# Side-chain changes in a minibinder against a Synergistota NTPase

The target, an NTPase from Synergistota: MGAKSLFLEGPIGIGKTSLLMRCMGPLRMTAGGFIVRRLLGEDGRVKGFSLTPPSASELPSLPYSSDAPNIFIEHTVDGSVRRPGALEDGIMSLLADSGMKRLIILDEIGGVELLNPRVAARIAEALASGVPCAGVFKARENARNMASGLGLPPEYFDRYEEMRSRLTEDFGAELIRIDSRPEEREAEIVGAFMRPLLAAPQEAVG

The starting 73-residue minibinder: SFDFDEDRDPEELLEDVEWLFEGFKKDGILTPEQRAQFRKIFRALLERVLANSDDPEQRERAARLLAAVDASQ

Folding the sequences together gives this model.
Amino acid sequence: MGAKSLFLEGPIGIGKTSLLMRCMGPLRMTAGGFIVRRLLGEDGRVKGFSLTPPSASELPSLPYSSDAPNIFIEHTVDGSVRRPGALEDGIMSLLADSGMKRLIILDEIGGVELLNPRVAARIAEALASGVPCAGVFKARENARNMASGLGLPPEYFDRYEEMRSRLTEDFGAELIRIDSRPEEREAEIVGAFMRPLLAAPQEAVG
Amino acid sequence: SFDFDEDRDPEELLEDVEWLFEGFKKDGILTPEQRAQFRKIFRALLERVLANSDDPEQRERAARLLAAVDASQ
Repeated sequence: MGAKSLFLEGPIGIGKTSLLMRCMGPLRMTAGGFIVRRLLGEDGRVKGFSLTPPSASELPSLPYSSDAPNIFIEHTVDGSVRRPGALEDGIMSLLADSGMKRLIILDEIGGVELLNPRVAARIAEALASGVPCAGVFKARENARNMASGLGLPPEYFDRYEEMRSRLTEDFGAELIRIDSRPEEREAEIVGAFMRPLLAAPQEAVG
Repeated sequence: SFDFDEDRDPEELLEDVEWLFEGFKKDGILTPEQRAQFRKIFRALLERVLANSDDPEQRERAARLLAAVDASQ
């Protein structure tokens, strides 16, 4: 198995991140990159989004805390507060040592970060690094809904389609469409991607 | 914000809660305060499933999971 990469896409909330986390097993503790975690209020509704390393938790969702790292969106009674600087700083920090990792997690990419040229370039560098990447890429329909709901400029779609094309054409990624709750077939695909990384001989500690 | 707070099909929500609860049971890092918060969250989410589902099987699964949440530490 070469240094190919694997990305999942599909409807919101069907368990793409959960499948990824399950298949990583112990790789989660040493993987580089980031996972967007949902921060849940006591009513179970999303109150914000935090950007964390894969090792921070097995859980794709965590109880809301103002102390959560890199909160880049927060829902309040007065509306949503976006913190684009926290998103940029978080991604740049979490990818800083990605070249030293056996696996880089990029979950989820394909969103508003694509309008930030520094962030987009850094993600592309990770994808081109030769270290295997896995993650979630925002499905086209989700990107359209987000762009409409946020009033994003038309340039977003140019950046989205460019990154989508580069994933498969430049970076050797396989983009797997999941249209319903993942089952045995999808678990086998992601598991097969992870298996060589799990079985690799122990490398020298850096 | 449609990406972050979308209404969810009860089956999808129930399956996500089932997965989260399995992780919650295995997680060794959560503080007692976080564990208490999660139990409230699980209860709220499962009550949403029960409020929005007419499917007897979904309702039975939700009820069993709710009992397991109440019995957890």

The site centred on a nonpolar patch formed by the target's Leu40, Leu59, Leu62 and Pro63. It was bordered by the acidic Gly41–Gly44 turn and by basic residues, including Arg22, Arg38 and Arg181. The binder met it with two helices and adjoining loops. All structures and binding outcomes here were computed, not measured.

## 1. p.Trp19Glu

Predicted binding was improved by p.Trp19Glu, in the binder's first helix. Tryptophan had rested against target Ser18 and Arg22. Glutamate hydrogen-bonded to Ser18 and formed salt bridges with Arg22 and Arg181, so a carboxylate probably suited this basic edge better than an indole. The mutant became the incumbent.

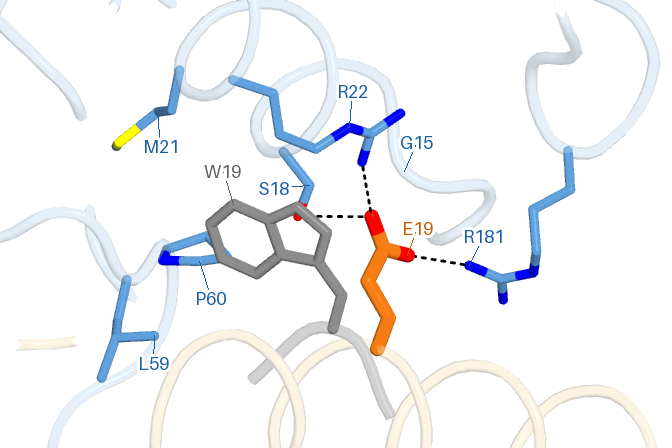
The p.Trp19Glu change, old side chain gray and new orange, with target residues including Ser18, Arg22 and Arg181 in blue. The close-ups each come from a single predicted structure, whose polar contacts are dashed; the text goes by what most predictions agree on, which may be fewer bonds.

## 2. p.Phe2Tyr

In the binder's N-terminal loop, p.Phe2Tyr left predicted binding unchanged. Phenylalanine had no consistent partner in the incumbent, whereas tyrosine lay against target Phe49, Ile73, His75 and Met146. The added contacts brought no evident benefit, and the change was dropped.

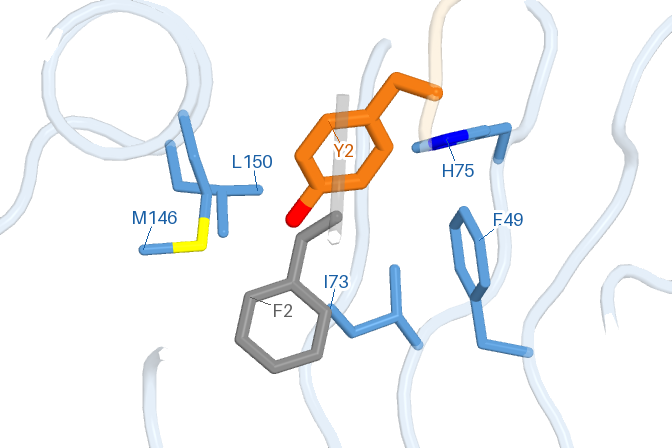
The p.Phe2Tyr change near target Phe49, Ile73, His75 and Met146, with the old binder superposed on the new pose.

## 3. p.Leu45Arg

With p.Leu45Arg, in the binder's second helix, predicted affinity increased. Leucine had contacted only target Gly44. Arginine kept that contact, reached Leu40 and hydrogen-bonded to the Gly44 backbone. Its length and polar tip apparently outweighed any repulsion from nearby target Arg38. This mutant, retaining Glu19, became the incumbent.

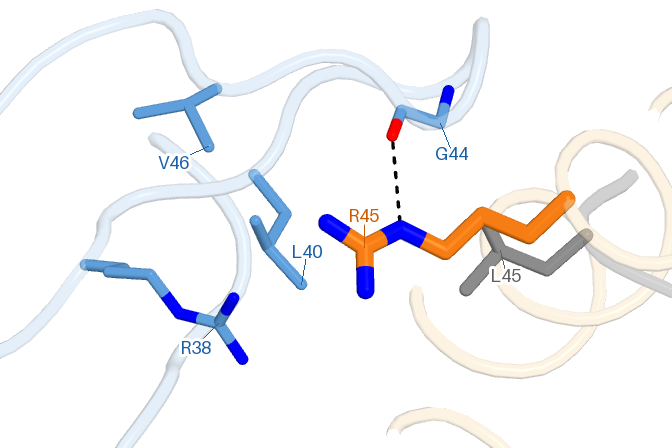
The p.Leu45Arg change beside target Arg38, Leu40 and Gly44.

## 4. p.Phe2Tyr

Repeated on the new incumbent, p.Phe2Tyr was predicted to be harmless. Here phenylalanine had nestled against target Phe49, Ile73 and Met146, while tyrosine only grazed Ile12 and His75. Since neither gaining nor losing this packing mattered, it probably contributed little. The binder kept Phe2.

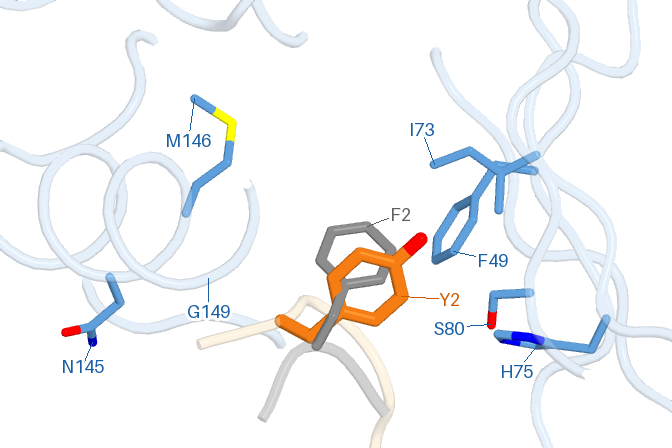
The p.Phe2Tyr change with target Phe49, Ile73, His75 and Met146.

## 5. p.Leu30Phe

The modelled interface deteriorated with p.Leu30Phe, in the loop following the binder's first helix. Both side chains touched target Leu59, so the local contacts offered no explanation. The larger ring may have shifted the binder, whose Glu6, Arg8 and Glu15 lost polar contacts. Leucine stayed.

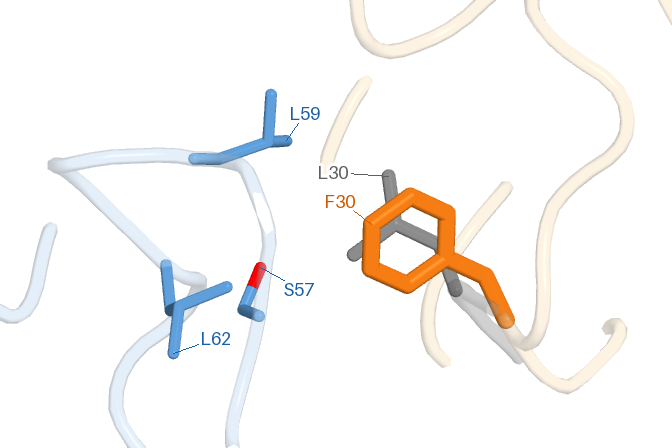
The p.Leu30Phe change near target Ser57, Leu59 and Leu62.

## 6. p.Glu6Asp

Shortening an acid in the binder's N-terminal loop, p.Glu6Asp, did not alter predicted affinity. Like glutamate, aspartate leaned on target Arg45, but the salt bridge moved from that residue to target Arg38, plausibly an even trade. The incumbent stood.

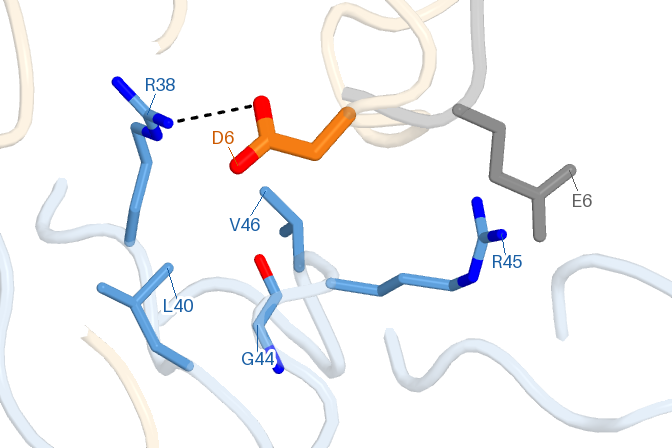
The p.Glu6Asp change with target Arg38, Arg45 and Val46.

## 7. p.Asp16Glu

Predicted binding was unchanged by p.Asp16Glu, in the binder's first helix. Either acid paired with target Arg38, suggesting that this salt bridge could accommodate an extra methylene. Aspartate was retained.

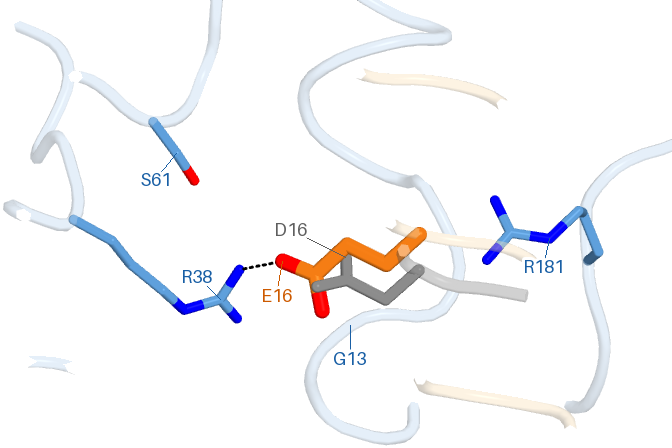
The p.Asp16Glu change near target Arg38, Ser61 and Arg181.

## 8. p.Phe4Ala

Removing a ring from the binder's N-terminal loop with p.Phe4Ala made the modelled interaction neither stronger nor weaker. Neither residue engaged the target persistently, so there was presumably little to lose. The change was not kept.

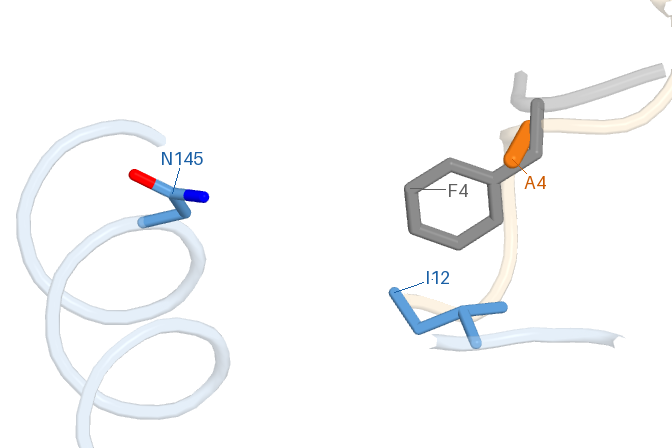
The p.Phe4Ala change with target Ile12 and Asn145.

## 9. p.Arg45Phe

Predicted affinity decreased sharply with p.Arg45Phe, in the binder's second helix. Arginine had lain along target Leu40 and hydrogen-bonded to the Gly44 backbone, while phenylalanine merely brushed Gly44. A rigid ring with no hydrogen-bond donor seemed poorly matched to this turn, even though it removed the like-charge pairing with target Arg38. Arginine remained.

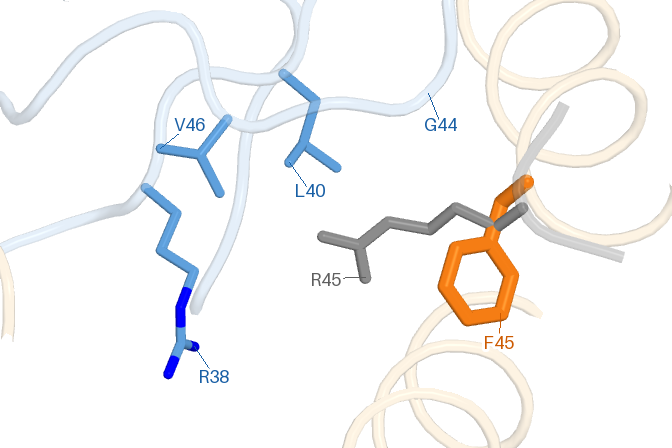
The p.Arg45Phe change beside target Arg38, Leu40 and Gly44.

## 10. p.Gln37Phe

Also in the second helix, p.Gln37Phe was predicted to be harmful. Glutamine had sat against target Pro63, and phenylalanine extended that contact to Gly41 and Glu42. However, binder Ile41 lost its hold on target Gly41 and Pro63, so the ring may have crowded out a better-placed neighbour. The change was discarded.

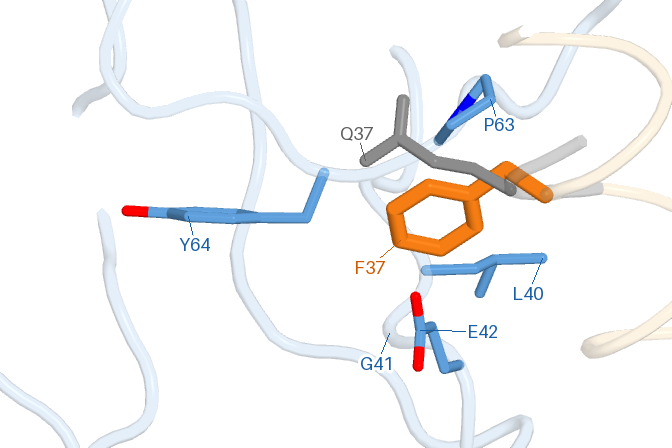
The p.Gln37Phe change near target Gly41, Glu42 and Pro63.

## 11. p.Glu6Arg

The charge reversal p.Glu6Arg left predicted binding about where it was. Glutamate's salt bridge to target Arg45 disappeared, and the new arginine found no lasting partner. That ion pair was apparently dispensable, as solvent-exposed ones often are. The incumbent was retained.

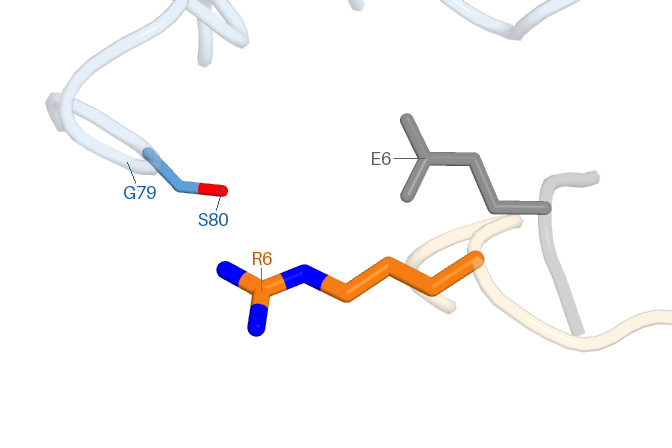
The p.Glu6Arg change with target Gly79 and Ser80, the old binder overlaid on the new pose.

## 12. p.Glu15Gln

Predicted affinity held steady after p.Glu15Gln, in the binder's first helix. Glutamate had rested against target Arg181 and hydrogen-bonded to it through its own backbone, whereas glutamine made only glancing contact. Binder Glu19, still paired with Arg181, may have sufficed. Glu15 stayed.

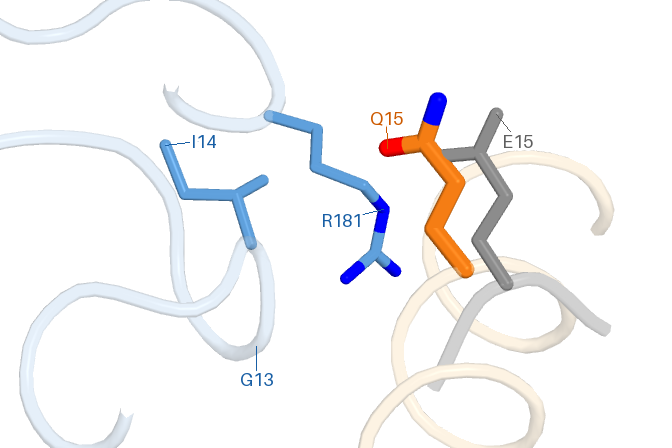
The p.Glu15Gln change near target Gly13, Ile14 and Arg181.

## 13. p.Asp3Asn

Neutralising an N-terminal loop acid with p.Asp3Asn was predicted to be harmless. Aspartate had skimmed target Val46 and His75, and asparagine settled against Ile12 instead, consistent with a loosely held binder tail. The change was not carried forward.

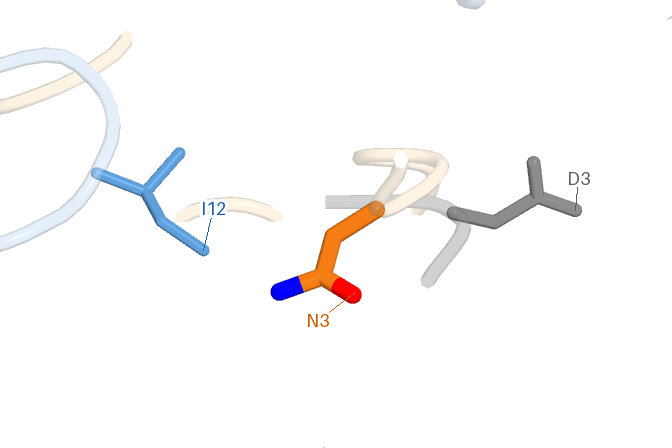
The p.Asp3Asn change beside target Ile12, with the old binder superposed on the new pose.

## 14. p.Glu6Thr

The modelled interface neither improved nor deteriorated with p.Glu6Thr. Threonine exchanged glutamate's salt bridge to target Arg45 for contact with Val46. Acidic, basic and neutral residues had now fared alike at this binder position, suggesting little preference for charge. Glutamate was kept.

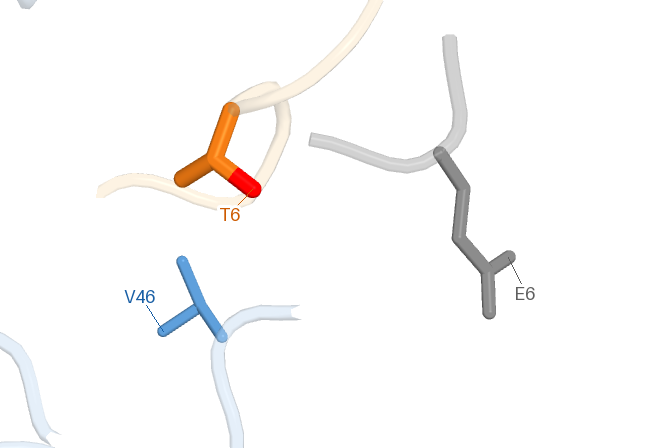
The p.Glu6Thr change beside target Val46, with the old binder overlaid on the new pose.

## 15. p.Phe4Ile

With p.Phe4Ile, predicted binding was unchanged. Isoleucine reached target His75, where phenylalanine had lacked a regular partner, but contact from the binder's tail again seemed to count for little. The incumbent stood.

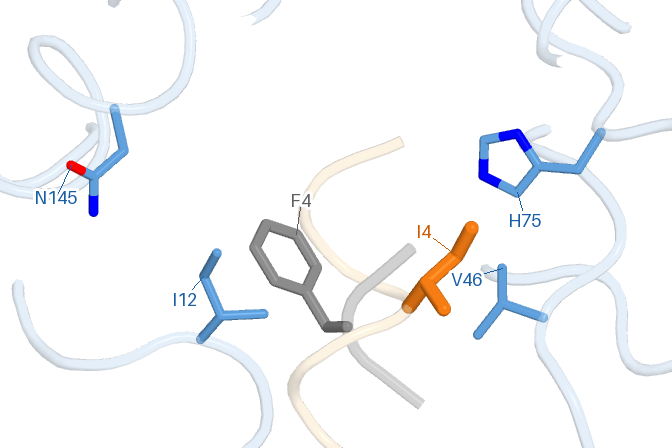
The p.Phe4Ile change with target Ile12, Val46, His75 and Asn145.

## The resulting design

The best design carried p.Trp19Glu and p.Leu45Arg. Its predicted binding was improved over the start, and its interface was modelled with confidence.

Its sequence: SFDFDEDRDPEELLEDVEELFEGFKKDGILTPEQRAQFRKIFRARLERVLANSDDPEQRERAARLLAAVDASQ

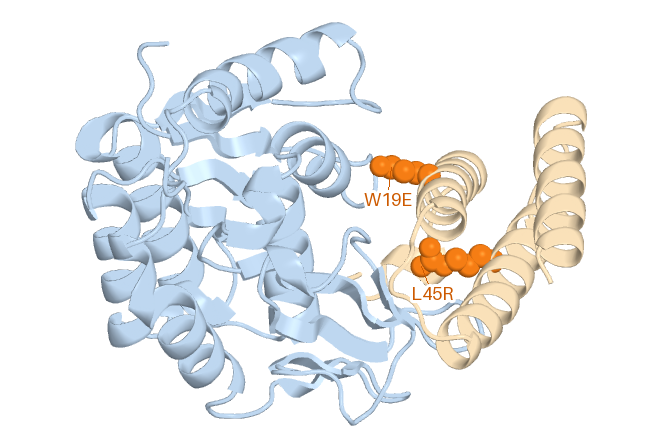
The whole final complex, target pale blue and binder pale orange, with the changed side chains Glu19 and Arg45 as orange spheres.

## What this target wants from a binder

The predictions favored polar side chains matched to the rim of the site. Binder position 19 did better with an acid, which in the final model engaged target Ser18 and Arg181. Position 45 favored a long hydrogen-bond donor able to lie along target Leu40 and reach the Gly44 backbone: arginine outperformed leucine and far outperformed phenylalanine.

Binder Leu20, Leu30, Phe38 and Ile41 covered the nonpolar patch, although only Leu30 among them was varied. Either acid served at position 16 opposite target Arg38. Changes at binder positions 2, 3, 4, 6 and 15 made little predicted difference, even when contacts came or went.

The predictions argued against phenylalanine at binder positions 30, 37 and especially 45, favoring leucine, glutamine and arginine there, respectively.